Design review: a minibinder against a Streptomyces DUF4760 domain protein

The starting design is a 69-residue, three-helix minibinder that finds no convincing position on its target, a DUF4760 domain-containing protein from an unclassified Streptomyces. Every structure and outcome here is a computer model's reading of the interface, and none is a laboratory measurement.

Target sequence: MLPIVIELFRETREPEFSEAIAYIGTRLAIEHSPEHGYRRLPPEVLRRVSLFYDDVGKLVAHGVVDERLVIGSYGLNIVTMWDALAPYICRERALTTHAMSYFEDLAARAKARPMSAVHASIRLARCPPLPAAGP

Starting binder sequence: SDVEQRAVNLQRFLAMMLNQPPGQGLTEKTLSEYREALEYYERQGVDEGEIAEIRRLLERLERRYEAAQ

Predicted starting complex, target first:
């Protein structure tokens, strides 16, 4: 159980995964700017990110991994990426009715229980604010 | 409207990037694009509170990027 969770978290640090996340975010930021217009996501970027979260969603939904561990670590990421990718996933469902159902469920869980609520529920300690810098 | 929602999406994305370890996927070009988007939303009259939050998050990302150089 623990090794599989560590491997999942390690995958989110892979350069290709981080680049895919940044690419999606960049398209959201400039998609409707007057200079750029709409641009299509490459299928490989869409699949890399959505399949990762769908696999995590399977583990959560079937009780293999505690949702608090996942949401507490990546809840903001889960919600942000689902909202960004949902239009593309809905298009995929014209061909595969249940496409990314576990990703959708994971996003619903993360929306219902935000990261801050998870942190409070497990009494996650917080560092005090840094003191005012004195130069 | 659609412009307000896109500004909220930018805010959420910037917050997500700050939640990740430093240096992943962030480049000077990417930061410049986010700043252009912020300026665009400001010109479109997006709520000043929203603009201030986006600016705050972007400034934190910029400082993190500079520190990782």
């Amino acid at each position: 159980m623990l090794p599989i969770v560590i491997e999942l978290f390690r995958e989110t640090r892979e350069p290709e995964f981080s680049e895919a996340i940044a690419y999606i975010g960049t398209r959201l930021a400039i998609e409707h700017s007057p200079e750029h217009g709409y641009r299509r996501l490459p299928p490989e970027v869409l699949r890399r990110v959505s399949l990762f979260y769908d696999d995590v969603g399977k583990l959560v939904a079937h009780g293999v991994v505690d949702e608090r561990l996942v949401i507490g670590s990546y809840g903001l990421n889960i919600v942000t990426m689902w909202d960004a990718l949902a239009p593309y996933i809905c298009r995929e469902r014209a061909l595969t009715t249940h496409a990314m159902s576990y990703f959708e469920d994971l996003a619903a869980r993360a929306k219902a229980r935000p990261m801050s609520a998870v942190h409070a529920s497990i009494r996650l300690a917080r560092c005090p604010p840094l003191p005012a810098a004195g130069p | 409207s659609d412009v307000e929602q896109r500004a909220v999406n930018l805010q959420r994305f910037l917050a997500m990037m700050l939640n990740q370890p430093p240096g992943q996927g962030l480049t000077e070009k990417t930061l410049s694009e986010y700043r252009e988007a912020l300026e665009y939303y400001e010109r479109q009259g997006v709520d000043e509170g929203e603009i201030a939050e986006i600016r705050r998050l972007l400034e934190r990302l910029e400082r993190r990027y500079e520190a990782a150089q």

Each variant carries one or more swaps in the binder and is judged against the reference, the best design up to that point.

1. Consider Asp2→Ala, at the start of helix 1, where the aspartate has no reliable contacts. It is predicted to leave binding about the same. The binder still has no settled position, so removing this charge is not enough, and the starting design remains the reference.

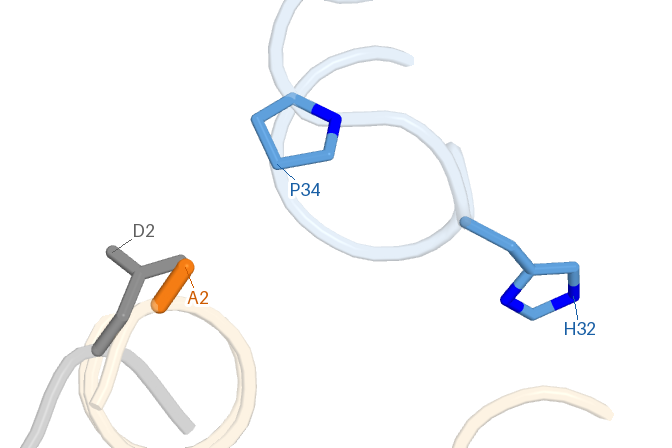
Asp2→Ala near target His32 and Pro34, with the old side chain gray, the new one orange and target residues blue. In every panel, a dashed line is a polar contact in that particular model; only those that persist from model to model count as bonds in the text.

2. Asp2→Ala now comes with Ala15→Ile in helix 1 and Glu33→Asp in helix 2, none with an established contact beforehand. On the matter of these swaps, predicted binding improves greatly, and all three enter the reference. The binder now docks: Ala2 brushes target Glu35, Ile15 grazes target Leu76, and Asp33 rests against target Thr26. Added hydrophobic surface and a shorter acid may both help, but their shares cannot be separated.

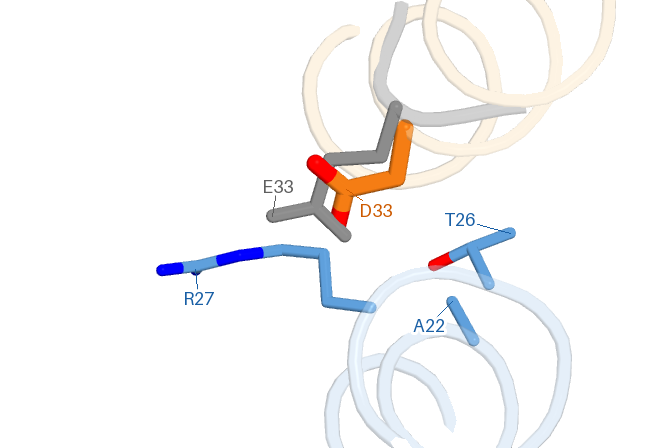
Glu33→Asp beside target Ala22, Thr26 and Arg27, with the old binder superposed on the new pose.

3. Binder Arg60, in helix 3, has no lasting contact with the target. Where Arg60→Trp is made, modelled affinity is roughly preserved. The indole lies against target Pro135, but that is the last residue of the chain and may be too mobile to offer much grip. Arg60 stays.

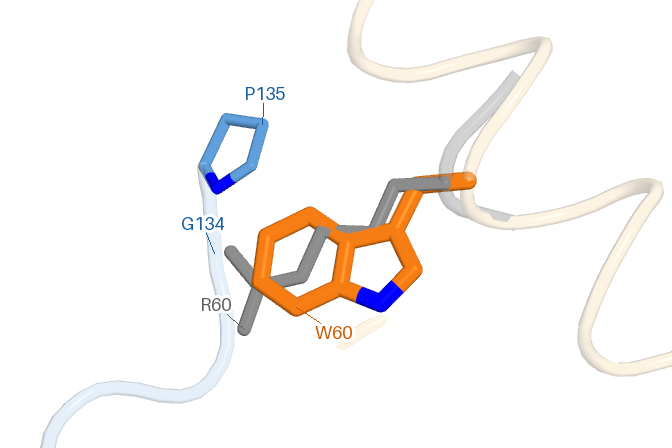
Arg60→Trp beside target Gly134 and Pro135.

4. Tyr40→Phe removes the hydroxyl from a helix 2 ring that leans on target Ile30. The predicted outcome is no real change in binding. Phenylalanine keeps that contact and adds target His36, which suggests that the ring matters more than its hydroxyl. The reference keeps tyrosine.

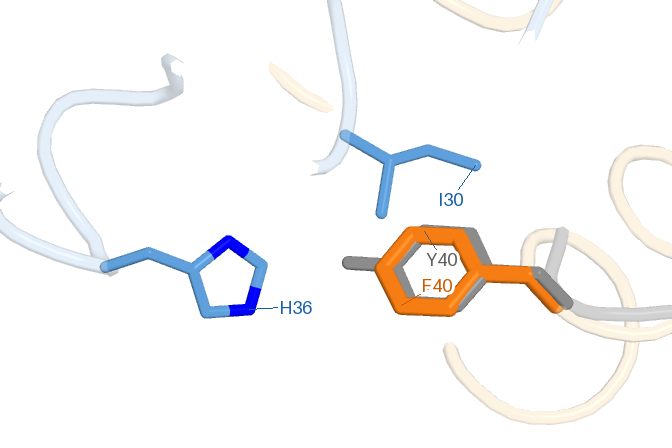
Tyr40→Phe with target Ile30 and His36.

5. Consider Lys29→Ala, which removes a helix 2 positive charge sitting close to another, target Arg27. Predicted binding worsens sharply, and the binder no longer docks reliably. Relieving repulsion should help, so that contact does not explain the result. The lysine may contribute through the target's nearby acidic Glu19, and it is retained.

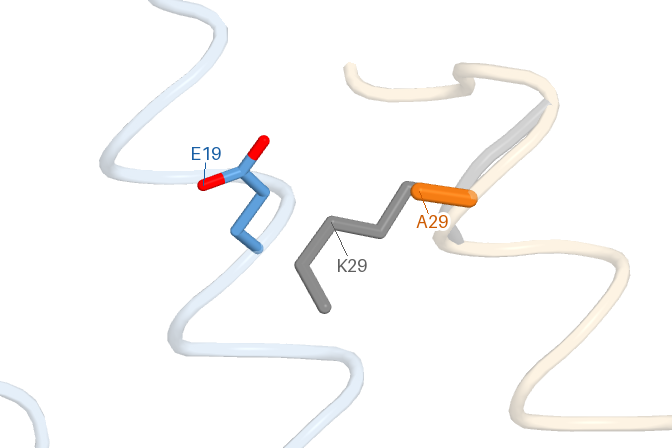
Lys29→Ala near target Glu19, with the variant superposed on the earlier design's pose.

6. Ala37→Asn and Tyr40→Met replace helix 2 residues that rest on target Thr26 and Ile30, respectively. On the matter of this pair, computed binding suffers badly. The binder shifts, with Asn37 against target Ala29 and Met40 just reaching target Ser33. Binder Gln24 loses target Arg13, and binder Thr30 loses target Glu19 and Ala22. A larger polar side chain or the missing ring could unseat the helix, and neither swap is kept.

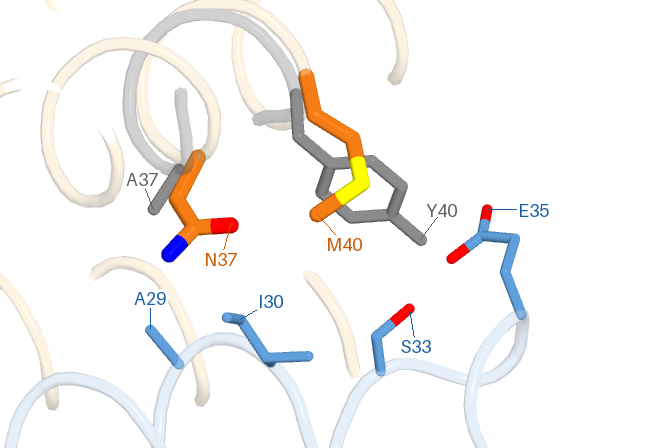
Ala37→Asn and Tyr40→Met near target Ala29, Ile30, Ser33 and Glu35, with the old binder superposed on the new pose.

7. Along helix 2, binder Thr30 meets target Glu19 and Ala22, binder Tyr34 covers target Ala22 and Thr26, and binder Ala37 also touches Thr26. Where Thr30→Lys, Tyr34→Phe and Ala37→Lys are made together, expected affinity drops steeply and no dependable pose remains. Long, charged lysines plausibly crowd a close helix-to-helix fit, though the lost hydroxyl may also matter. The reference stands.

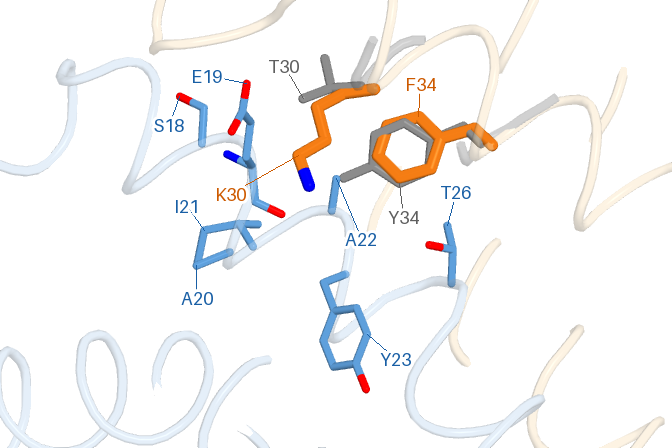
Thr30→Lys and Tyr34→Phe facing target Ser18, Glu19, Ala22 and Thr26, with the variant superposed on the earlier design's pose.

8. This variant combines Arg12→Gln and Leu18→Met in helix 1 with Gln24→Glu in the following loop. Arg12 packs and forms a salt bridge with target Asp83, Leu18 has no steady contact, and Gln24 lies against target Arg13. The modelled outcome is essentially unchanged binding. Gln12 only skims target Thr80 and Met18 stays off the interface, while Glu24 forms a salt bridge with target Arg13. One ion pair may compensate for the other. None of the swaps is adopted.

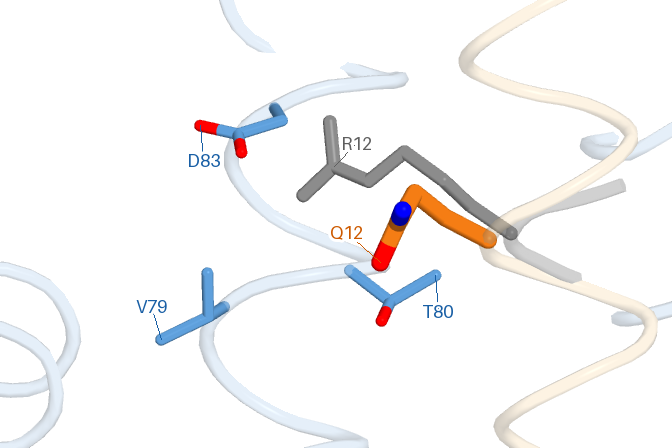
Arg12→Gln near target Val79, Thr80 and Asp83.

9. Consider Arg12→Glu, which reverses the helix 1 charge paired with target Asp83, together with Gln20→Arg, at a loop residue that grazes target Asn77. Predicted binding is much worse, and the docked position is lost. Repulsion between binder Glu12 and target Asp83 is a likely cause, although the bulkier loop residue could contribute. Both swaps are dropped.

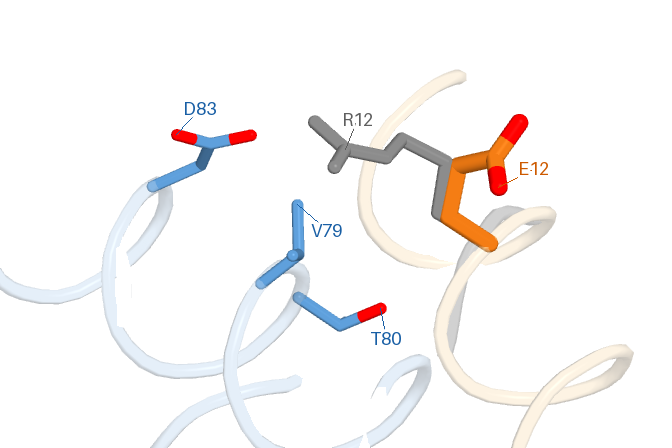
Arg12→Glu near target Val79, Thr80 and Asp83, with the variant superposed on the earlier design's pose.

10. Gln5→Arg in helix 1 and Arg64→Gln in helix 3 change residues with no persistent target contact. On the matter of this pair, predicted binding improves, and both join the reference. Neither new side chain holds a contact either, so the contacts do not account for the gain. An indirect effect of relocating a positive charge is possible.

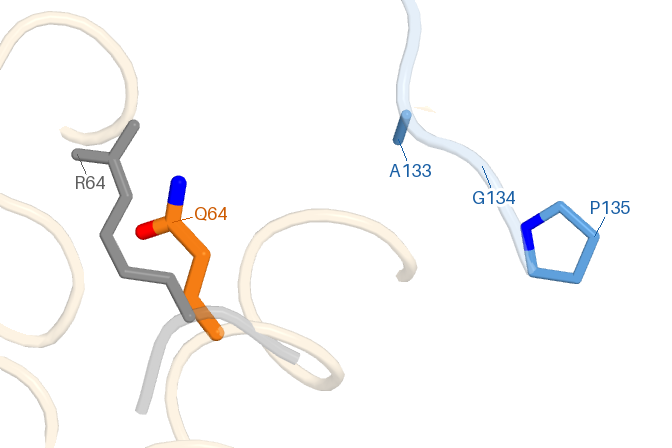
Arg64→Gln near target Ala133, Gly134 and Pro135.

11. Binder Ile15, in helix 1, only just reaches target Leu76. Where Ile15→Tyr is made, computed affinity slips. Tyrosine packs more fully on that leucine, so more contact is not necessarily better. A large ring may fit this spot less comfortably than a compact aliphatic side chain. Ile15 stays.

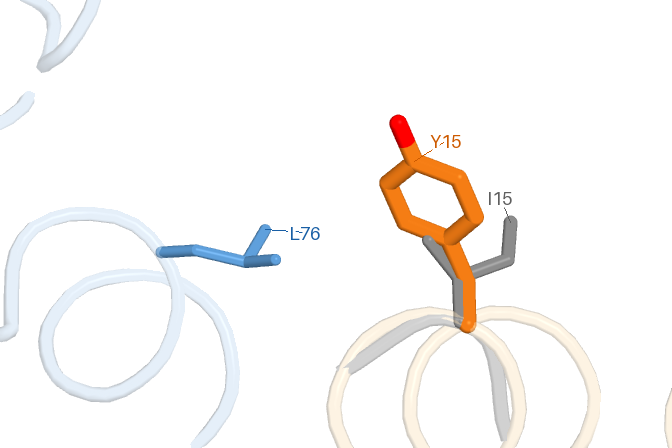
Ile15→Tyr beside target Leu76.

12. Ala37→Ser adds a hydroxyl to the helix 2 methyl group that sits on target Thr26. The predicted outcome is a large loss of binding. Ser37 instead lies against target Ala29 and hydrogen-bonds to its backbone, while binder Tyr41 loses target Ile30. Alanine is retained. This lone swap suggests that the position needs a small nonpolar side chain, consistent with the losses in the variants carrying asparagine or lysine here.

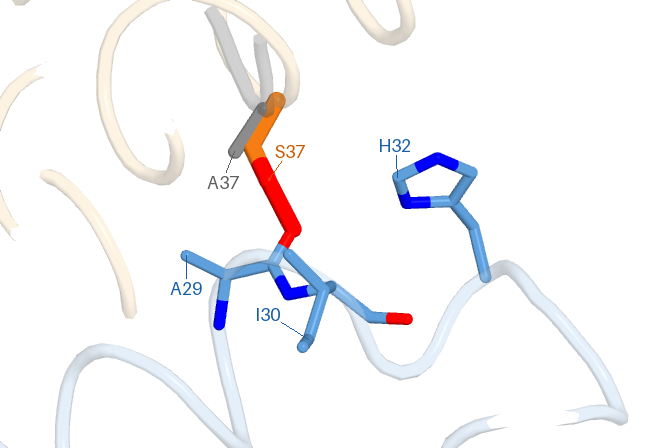
Ala37→Ser near target Ala29, Ile30 and His32, with the old binder superposed on the new pose.

13. Consider Gln20→Gly, at the loop residue brushing target Asn77, with Tyr41→Ala, which removes a helix 2 ring from target Ile30. Binding is predicted to worsen. Gly20 skims target Ser73 and Asn77, and Ala41 holds no contact. Binder Arg6 gains target Ile30, Asn9 hydrogen-bonds to the backbone of target Gly25, and Pro21 meets target Tyr74, but binder Asn19 and Tyr40 lose target Leu76 and Ile30, respectively. Lost aromatic packing or a looser loop could be responsible, and the reference is unchanged.

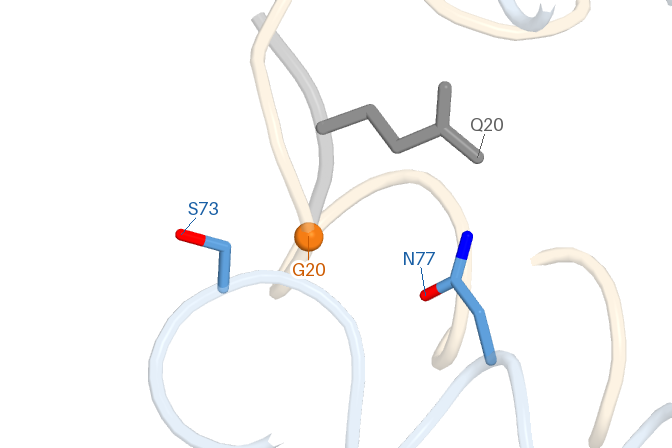
Gln20→Gly near target Ser73 and Asn77.

14. Phe13→Ala and Ile15→Trp both alter helix 1. Phe13 nestles among target Ile21, Ile24, Gly25, Thr80, Met81 and Ala84, while Ile15 grazes target Leu76. On the matter of these swaps, modelled binding suffers heavily. Ala13 keeps only target Gly25, and Trp15 lies on target Leu76. The binder shifts, bringing its Asn9, Leu10 and Met16 onto target Leu28, Ala29 and Ile21, while its Arg6 loses target Ala29 and its Thr30 loses target Glu19 and Ala22. Emptying a hydrophobic pocket probably hurts, but a ring at position 15 was also unfavorable alone. Neither swap is kept.

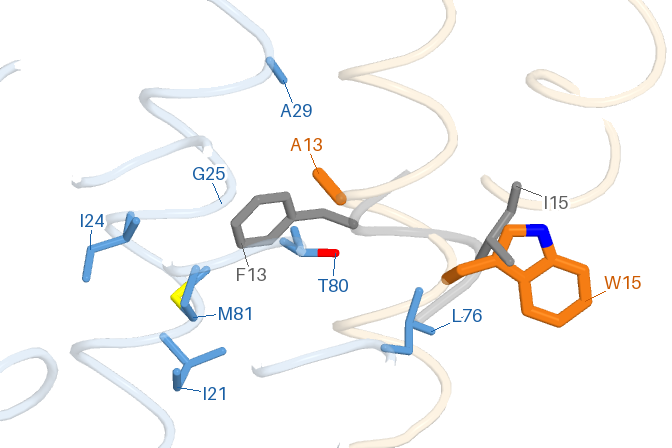
Phe13→Ala and Ile15→Trp with target Ile21, Ile24, Gly25, Leu76, Thr80 and Met81.

15. In helix 1, binder Ala2 brushes target Glu35, Arg12 pairs with target Asp83, and Met16 fits against target Leu76, Asn77, Thr80 and Met81. Where Ala2→Val, Arg12→Gln and Met16→Phe are made, predicted affinity falls sharply and the binder has no reliable placement. A rigid ring may not fit where flexible methionine does. Gln12 was tolerated earlier, but alongside a new salt bridge that is absent here. All three are set aside.

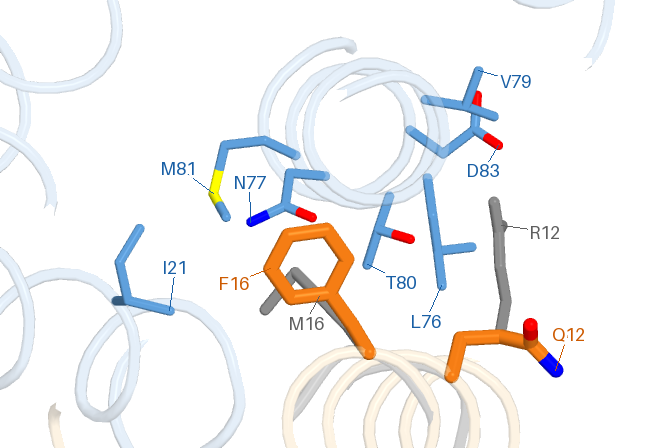
Met16→Phe and Arg12→Gln near target Leu76, Asn77, Thr80, Met81 and Asp83, with the variant superposed on the earlier design's pose.

16. Met16→Phe, at the helix 1 site against target Leu76, Asn77, Thr80 and Met81, is paired with Gly25→Arg, at a loop residue that grazes target Ser18. The computed outcome is a large loss of binding. Phe16 touches only target Ile21 and Asn77, and Arg25 meets target Pro15. Binder Asp33 and Glu36 gain salt bridges to target Arg27, but binder Arg12, Asn19 and Thr30 lose target Asp83, Leu76 and Glu19, respectively. The ring is again suspect, though never tested alone, and losing glycine could strain the loop. The reference holds.

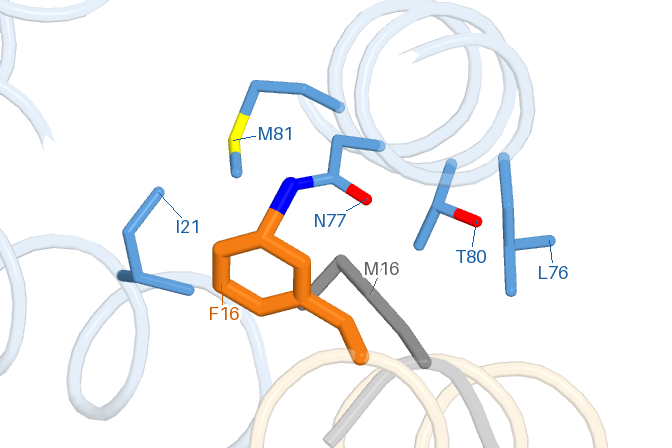
Met16→Phe among target Ile21, Leu76, Asn77, Thr80 and Met81.

17. Consider Asn9→Gln, which lengthens a helix 1 side chain that has no steady target contact. It is predicted to improve binding, and it enters the reference. Gln9 packs against target Ala84, and binder Asp33 gains a salt bridge with target Arg27. The extra methylene probably supplies the needed reach, and glutamine generally suits a helix better than asparagine.

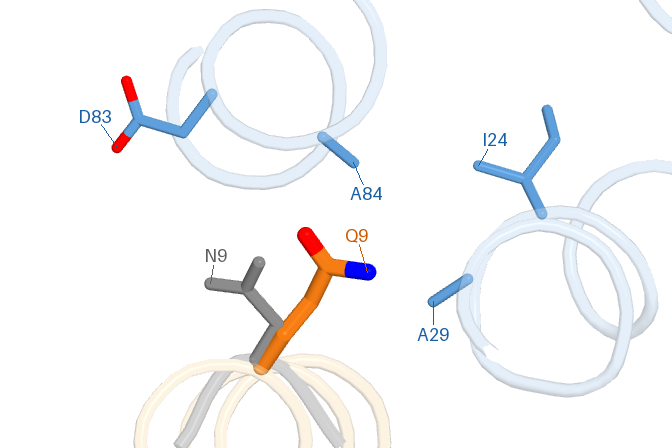
Asn9→Gln near target Ile24, Ala29, Asp83 and Ala84.

The best design overall is variant 17, carrying Asp2→Ala, Gln5→Arg, Asn9→Gln, Ala15→Ile, Glu33→Asp and Arg64→Gln. It is predicted to bind far better than the starting design, with a confidently modelled interface.

Final binder sequence: SAVERRAVQLQRFLIMMLNQPPGQGLTEKTLSDYREALEYYERQGVDEGEIAEIRRLLERLERQYEAAQ

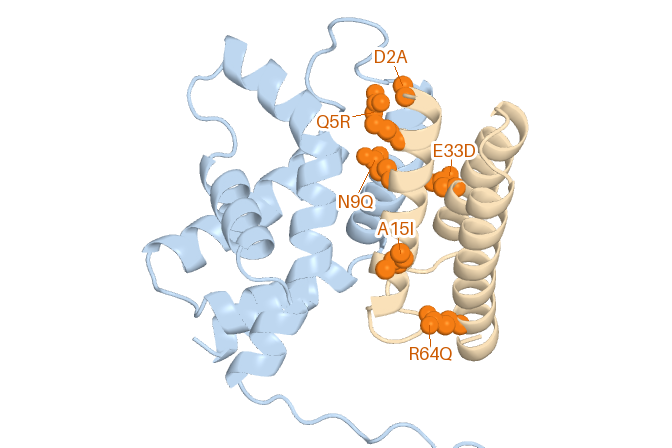
The whole final complex, with the target pale blue, the binder pale orange and side chains that differ from the start as orange spheres.

On this target, the predictions favor a binder that lays two helices against the helical stretches around target residues 18–30 and 76–84. Binder helix 1 supplies the hydrophobic center: an aromatic Phe13 in the pocket lined by target Ile21, Ile24 and Met81, and a flexible Met16 against target Leu76, Asn77, Thr80 and Met81. Around these, binder Gln9 reaches target Ala84, Arg12 pairs with target Asp83, Arg6 hydrogen-bonds to target Ser33 and the Ala29 backbone, and Asn19 rests on target Leu76. In the loop, binder position 24 accepts glutamine or, apparently, glutamate against target Arg13.

On binder helix 2, the predictions favor Lys29 and a compact Thr30 against target Glu19, a short acid at 33 for target Arg27, Tyr34 over target Ala22 and Thr26, alanine at 37, and aromatic rings at 40 and 41 on target Ile30. Helix 3 holds no steady contact.

The clearest things to avoid, each predicted to weaken binding on its own, are alanine at binder position 29, even a small polar side chain at 37, and tyrosine at 15. Combined swaps also argue, less firmly, against an acid at 12, a ring at 16, lysine at 30, and trimming Phe13 or Tyr41.